User: The target is a bacterial Rho termination factor N-terminal domain-containing protein.

Target sequence: MSEEVKEISFDELGLTKPLEKMTAKELRALCMDKLPMISGASGKEKEVLVQEIKEVFGIVEEEQISPYKKQIHEIKRQIRALREKKSATEDRTQRDRIRRQITKLKKRTRRLARAV

Starting minibinder: SKEIEKWYEEEKEAFRERIEYYRRLLQRHLRRIKRFRKKAKKSDGRFKRMYQVLMKRARRQFQKSLRKFNQLQRDYREAKQEKREYREEEAAS

A model of the two together, with the target as the first chain:
């Protein structure tokens, strides 16, 4: 007798459209077929079913972080300008200062990329 | 200069907002872990195993979010330190 339960990922449900676009009938069928831990699906409204499915899989809405991509792009332009300035600079002390500035800007871009 | 100061402030705000987002996410995953553990304790057979699977997934999601939260906290501290160093260099030049 097999009572083993396999973990099903959200992608494995094979949905052809987002949960928010599915009808209550479709959501109830999905729950009865693949999500038996959602009890009483036949009596639940669409909005409740969507939230319960999201809780099963831990789906959360992601906030938009569009300003960080623009900042990264601007910093990369500044790095390129400093590299050009460094290549035209012969003084060792000034070249070292430019190198350190580039390093700080590269570090900043990596931090911003991690926040996205 | 003034533009660079603006960039440091924008970076700090970005990390502050993202840290708060992950703080809320950690709390949500903890609630999910507790809920599935409780349901598993009250269940037997197939349903008990189903809730254990859901709890294990919630724990993995919590760990991923915790790693991200800790990384963001470190990056926020670094950003604050670099702003202080920039201000000191500007004052000395």
């Amino acid at each position: 007798m097999s009572e083993e339960v396999k973990e099903i990922s959200f992608d494995e449900l094979g949905l052809t459209k987002p949960l928010e676009k599915m009808t209550a009938k479709e959501l109830r069928a999905l729950c009865m077929d693949k999500l038996p831990m959602i009890s009483g699906a036949s009596g639940k409204e669409k909005e409740v079913l969507v939230q319960e499915i999201k809780e099963v899989f831990g789906i959360v809405e992601e906030e938009q972080i569009s300003p960080y991509k623009k900042q990264i792009h601007e910093i990369k332009r500044q790095i390129r300008a400093l590299r050009e300035k460094k290549s035209a600079t012969e003084d060792r002390t000034q070249r070292d200062r430019i190198r350190r500035q580039i390093t700080k800007l590269k570090k900043r871009t990596r931090r911003l990329a991690r926040a996205v | 200069s003034k533009e660079i100061e603006k960039w440091y402030e924008e970076e700090k705000e970005a990390f502050r907002e993202r840290i708060e987002y992950y703080r809320r996410l950690l709390q949500r995953h903890l609630r999910r872990i507790k809920r599935f553990r409780k349901k598993a304790k009250k269940s037997d057979g197939r349903f008990k195993r189903m809730y254990q699977v859901l709890m294990k997934r919630a724990r993995r999601q919590f760990q991923k979010s915790l790693r991200k939260f800790n990384q963001l906290q470190r990056d926020y501290r670094e950003a604050k330190q670099e702003k202080r160093e920039y201000r000191e260099e500007e004052a000395a030049s």

Reply: Every structure and outcome here comes from computational prediction, not from an assay.

User: Does Y8Q/R46E reduce the binder's predicted affinity relative to the starting design, our reference?

Reply: Yes, sharply. In the reference, Y8 on helix 1 rests against target R108, and R46 on helix 2 grazes target E3, V5 and P36. Losing the ring or placing an acid near target E3 could hurt, but the variant has no reliable pose to show which.

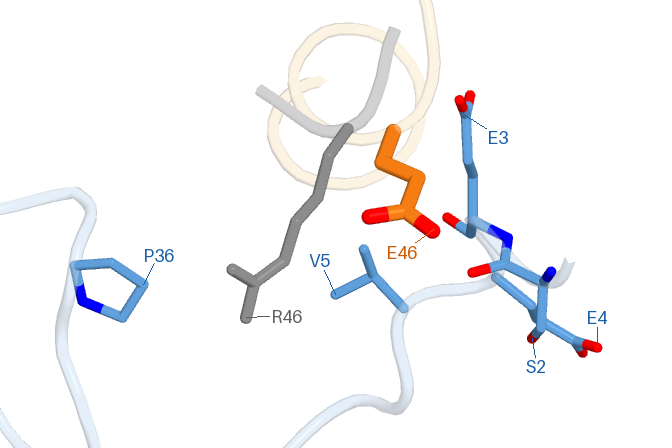
R46E near target E3, V5 and P36, with the variant overlaid on the reference pose, the old side chain gray, the new one orange and target residues blue. Throughout, dashed lines are the polar contacts of just the one model drawn; the text counts only contacts that most of the models share.

User: Where is R49T/Q61I predicted to land relative to the reference?

Reply: Far below it. On helix 2, R49 forms a salt bridge and hydrogen bond with target E3, and Q61 hydrogen-bonds to the backbone of target F57. Threonine lacks the charge and isoleucine the polar group, though no dependable pose emerges to confirm either explanation.

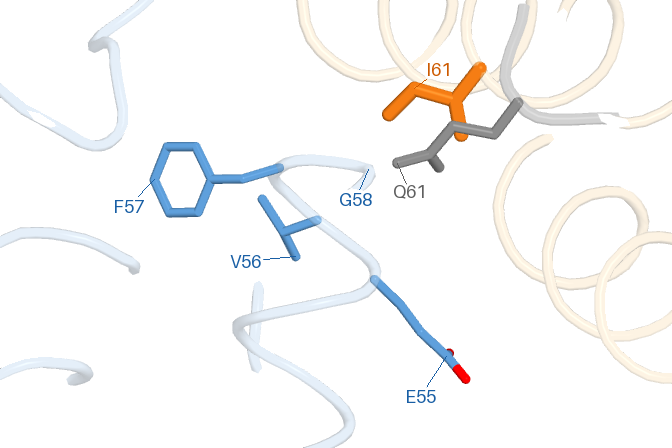
Q61I beside target V56, F57 and G58.

User: True or false: E17A/Y21L/M50Q is predicted to favor binding.

Reply: False; it is predicted to disfavor it. Position 17 has no stable contact either way. L21 loses tyrosine's hydrogen bond to the target E61 backbone and its packing on target E63. M50 covers target V5, P36 and M37, while Q50 keeps only V5, probably suiting this hydrophobic patch less well.

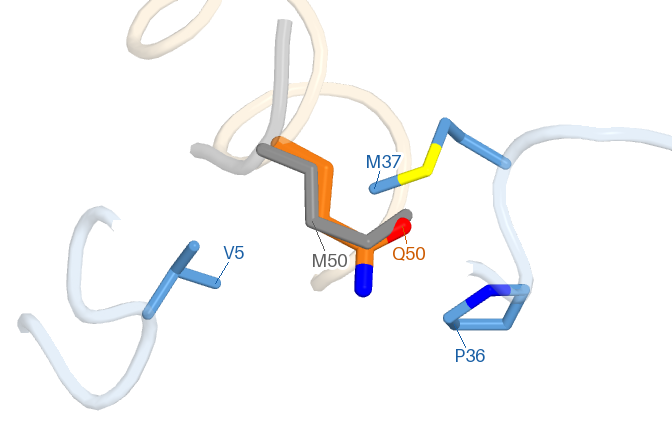
M50Q with target V5, P36 and M37.

User: What is the predicted verdict on K68D?

Reply: Neutral. K68 on helix 2 donates a hydrogen bond to the target R114 backbone, whereas D68 makes no lasting contact. The pose shifts and binder W7 and E11 lose contacts too, so the tolerance is hard to explain.

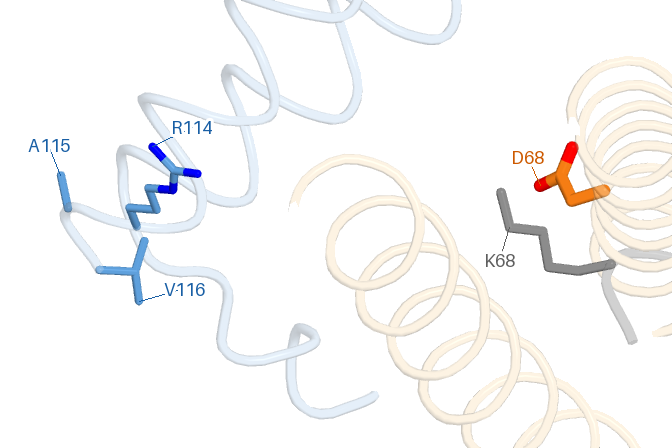
K68D near target R114, A115 and V116.

User: How does W7V/A14F/E17Q change predicted binding?

Reply: It boosts it, and this variant becomes the reference. On helix 1, A14 reaches only target Y68, while F14 spans Y68, L112 and A115, plausibly burying more hydrophobic surface. Q17 adds a hydrogen bond to target Y68, and V7 touches target R108 where W7 touched Q78. The credit is not separable.

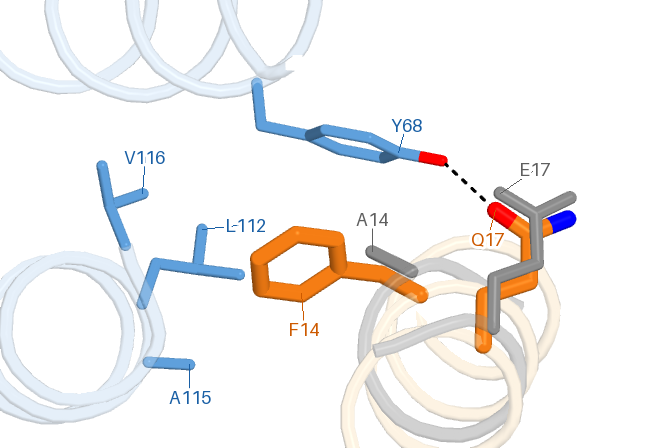
A14F and E17Q with target Y68, L112 and A115.

User: Does E10K reduce predicted affinity?

Reply: No, it leaves it about as is. E10 only brushes target Q71, and K10 forms a salt bridge with target E74. Such a pair may gain little because water solvates both charges well.

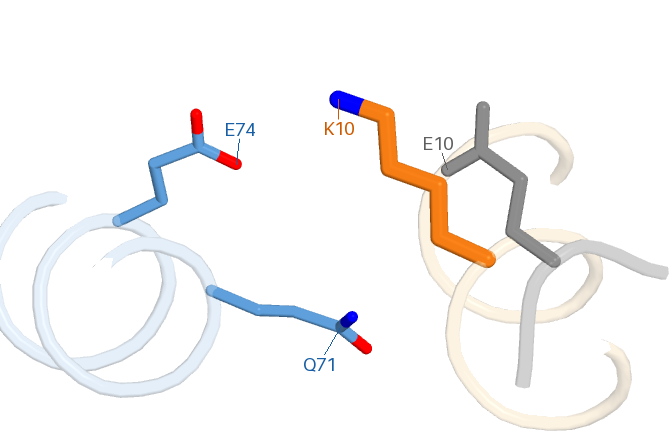
E10K beside target Q71 and E74.

User: Where does Y8Q/R49W land in the predictions?

Reply: Far below the reference. Position 8 still skims target R108, and W49 lies against target V5 as R49 does. Binder R57 loses its hydrogen bond to the target V56 backbone. Tryptophan may suit the target's acidic N-terminus poorly, but Y8Q has now featured in two steep drops, so either mutation could be responsible.

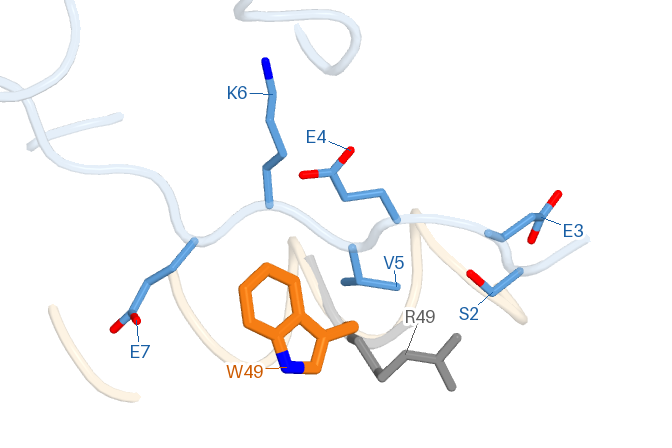
R49W near target E3, V5 and E7.

User: True or false: H29F would favor binding in the model.

Reply: False; the model strongly disfavors it. H29 on helix 1 sits lightly by target G58, while F29 presses on target V60. Binder R28 and R32 lose hydrogen bonds to the backbone of target I59 and V56, suggesting that the larger ring disturbs their grip.

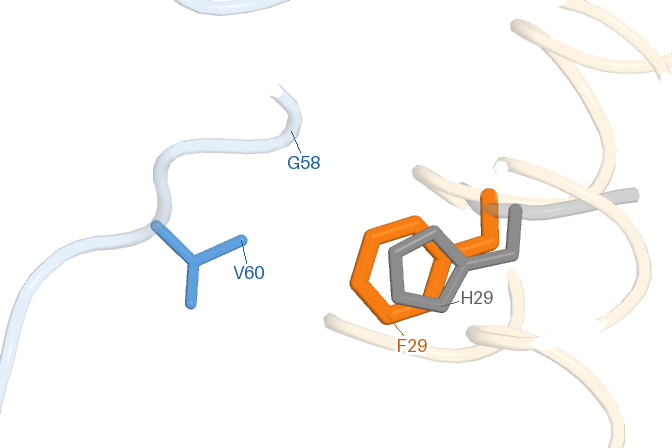
H29F with target G58 and V60.

User: Verdict on R49D/D75S/E82R?

Reply: Detrimental, as predicted. D49 keeps the contact with target V5, but S75 gives up aspartate's salt bridge to target R114. E82 pairs with target K107 and R111, whereas R82 puts a positive charge beside R111. Repulsion from this basic helix probably contributes.

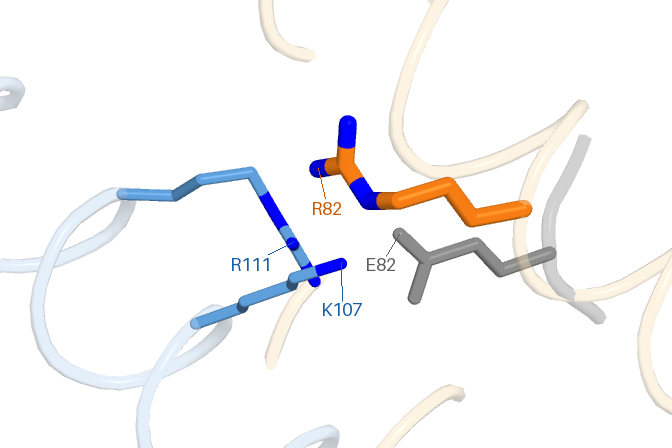
E82R facing target K107 and R111.

User: How does V53I/D75F change predicted binding?

Reply: It leaves it about the same. I53 touches target V5 and E7 just as valine does. F75 trades the salt bridge to target R114 for packing across R111, R114 and A115, while binder E78 loses its bridge to target K107. Gains and losses may cancel.

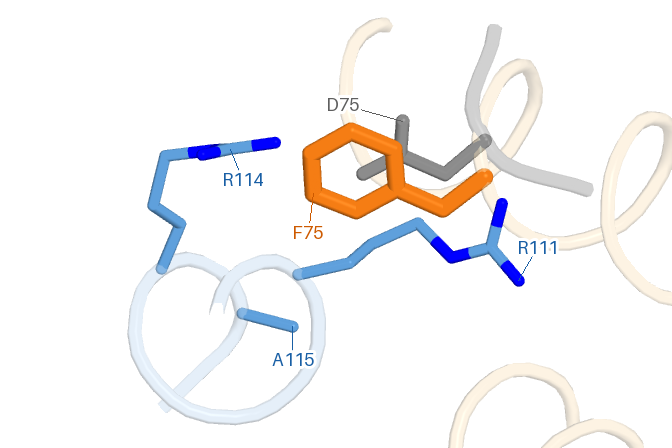
D75F against target R111, R114 and A115.

User: Does E10K/D75F reduce predicted affinity?

Reply: No, it is roughly unchanged. K10 here only grazes target Q71, and F75 makes the same trade as before. Since E10K alone is neutral, D75F appears close to neutral too.

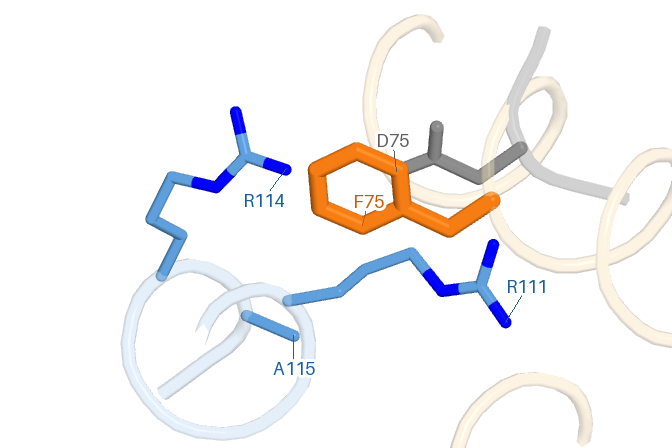
D75F with target R111, R114 and A115.

User: Where is A79P/E82I predicted to land?

Reply: On par with the reference. P79 loses alanine's faint contact with target R111 and, surprisingly for a helical proline, brings no evident penalty. I82 gives up the salt bridges to target K107 and R111 but packs on R111. Binder E85 now pairs with that arginine, perhaps compensating.

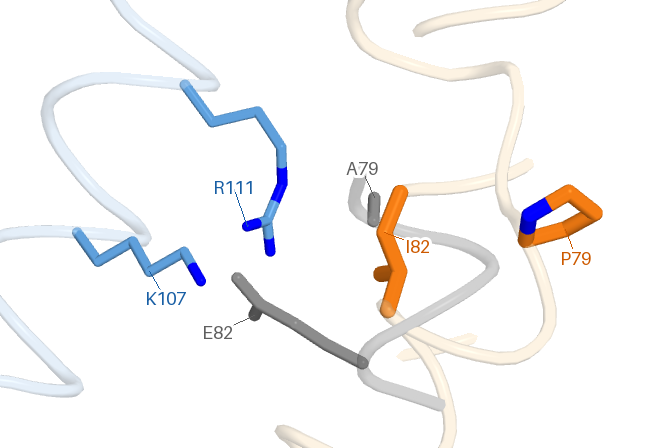
E82I and A79P near target K107 and R111.

User: True or false: L25V/D75F is predicted to favor binding.

Reply: True, and it becomes the reference. V25 on helix 1 keeps leucine's contact with target V60, and F75 again covers target R111, R114 and A115. The neutral D75F variants point toward L25V or the combination. A smaller side chain may fit better against the target loop, though the contacts do not show why.

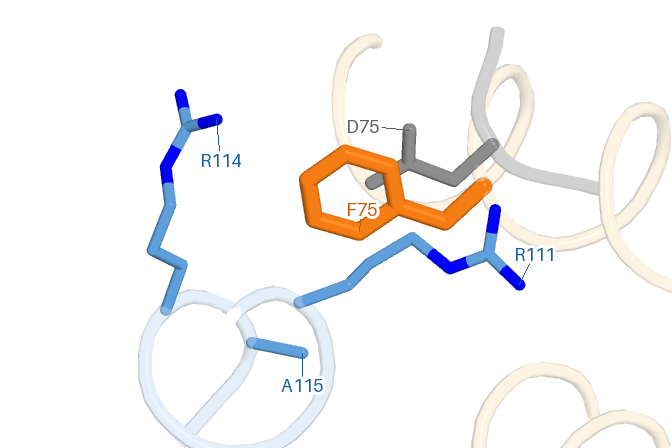
D75F alongside target R111, R114 and A115.

User: What is the computed verdict on F36L?

Reply: Strongly detrimental. F36 hardly touches target E55, and L36 has no persistent contact, which explains little. Binder Y21, H29 and R49 all lose contacts, so the ring may help hold the binder's helices in position.

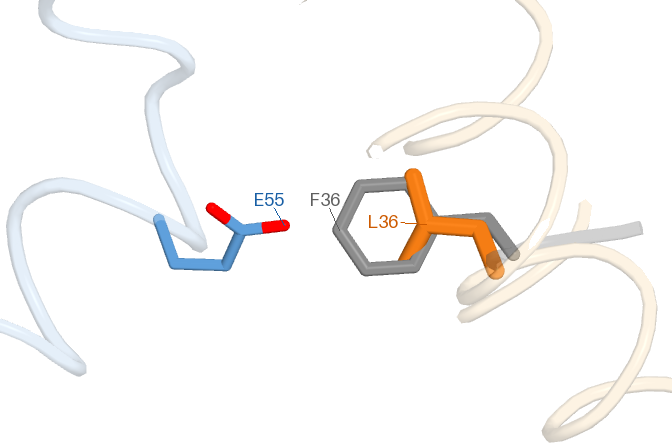
F36L near target E55.

User: How does R28T/R32L change modelled binding?

Reply: It erodes it. R28 forms a salt bridge with target E55 and hydrogen-bonds to the I59 backbone, while R32 bonds to the backbone of target E55 and V56. T28 and L32 merely rest on target V60 and E55. These carbonyls seem to want long hydrogen-bond donors.

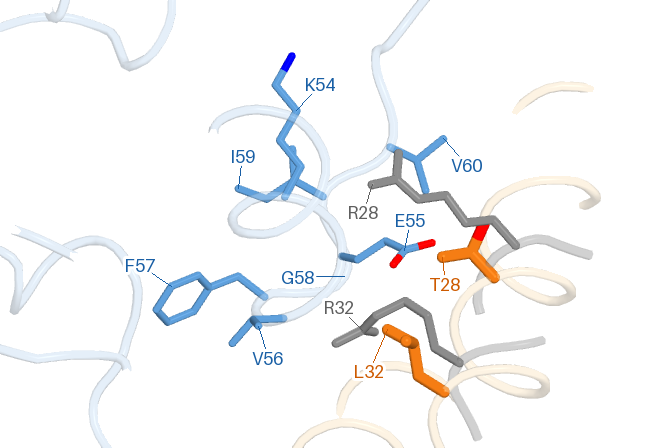
R28T and R32L along target E55 through V60.

User: Does V7S reduce predicted affinity?

Reply: No, it raises it, making this the reference. V7 packs on target I75, whereas S7 hydrogen-bonds to target R108 through both side chain and backbone. Binder E11 and K68 also gain hydrogen bonds, to target Q71 and A115. A small polar residue probably lets the arginine approach helix 1.

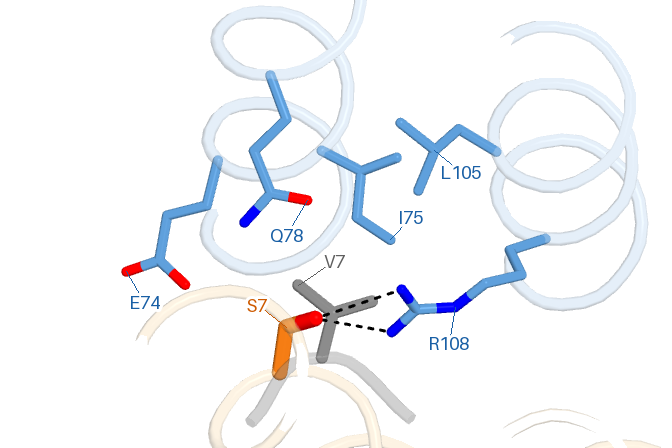
V7S with target I75, Q78 and R108.

User: Where does Y21V/Y22W/Q61N land in the predictions?

Reply: Far below the reference. V21 loses the hydrogen bond to the target E61 backbone, and W22 loses a marginal contact with target E63. N61, one carbon shorter than glutamine, no longer bonds to the target F57 backbone. Lost reach at 21 and 61 is a plausible cause.

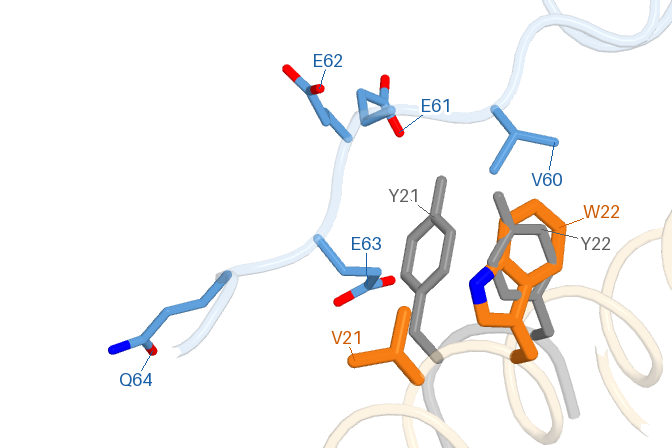
Y21V and Y22W near target V60, E61 and E63.

User: True or false: R18L/Y22W/H29F is predicted to favor binding.

Reply: False; predicted binding is much weaker. L18 touches target Q64 and A115 but lacks arginine's salt bridge to target E63 and hydrogen bond to the A115 backbone. W22 settles on target V60, F29 moves from histidine's place at target G58 to E55, and binder R28 again loses its bond to target I59. H29F is damaging alone, so the others' share is unclear.

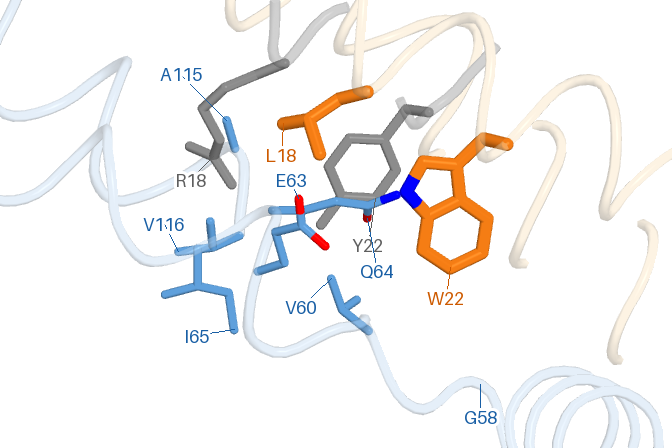
R18L and Y22W with target V60, E63, Q64 and A115.

User: Verdict on I4Q/E11Y/Q61D?

Reply: The prediction is detrimental. Position 4 stays peripheral. Y11 packs on target R108 and L112 but gives up glutamate's salt bridges to target R108 and R111, and binder S7 loses its bonds to R108. D61 cannot donate glutamine's hydrogen bond to the target F57 backbone. Any of these losses could matter.

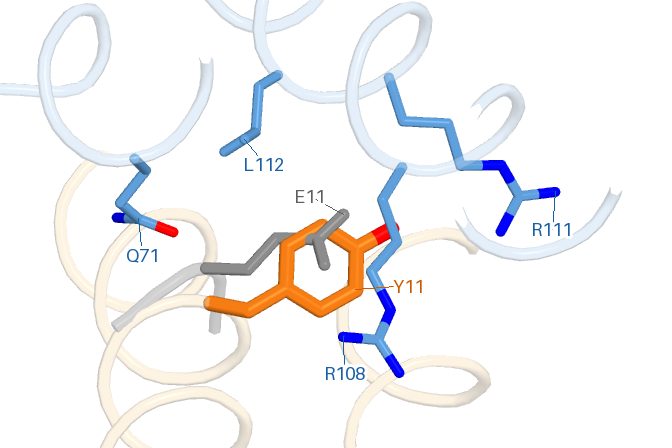
E11Y among target Q71, R108, R111 and L112.

User: Which design comes out best?

Reply: The one carrying W7S/A14F/E17Q/L25V/D75F. Its interface is modelled with confidence, and its predicted binding is far better than the starting design's.

Final sequence: SKEIEKSYEEEKEFFRQRIEYYRRVLQRHLRRIKRFRKKAKKSDGRFKRMYQVLMKRARRQFQKSLRKFNQLQRFYREAKQEKREYREEEAAS

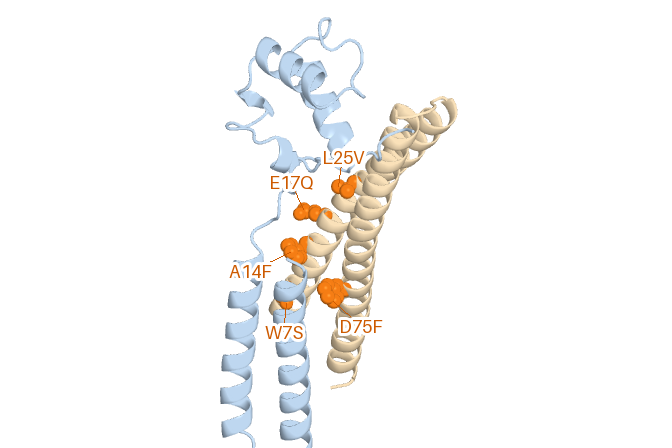
The final complex, with the target pale blue, the binder pale orange and side chains that differ from the start as orange spheres.

User: What does this target want from a binder?

Reply: Along the target's basic C-terminal helix, the predictions favor a small polar S7 at target R108, with binder E11 and E82 supplying negative charge. They also favor hydrophobic cover from binder F14 and F15 around target Y68, L112 and A115, though F14 is only tested in combination. Binder positions 10, 68 and 75 tolerate the substitutions tried.

Along target E55 to E63, they favor long hydrogen-bond donors at binder R18, Y21, R28, R32 and Q61, with a compact V25 against target V60. Toward the target's N-terminus, binder R49, R57 and R60 face acidic residues, and M50 covers target V5, P36 and M37. Much of this rests on contacts and grouped mutations.

The clearest changes to avoid are H29F and F36L, each sharply disfavored alone despite little direct contact. Every variant replacing binder Y8, Y21, R49 or Q61 also fares worse, so the predictions favor keeping those residues and avoiding like charges across the interface.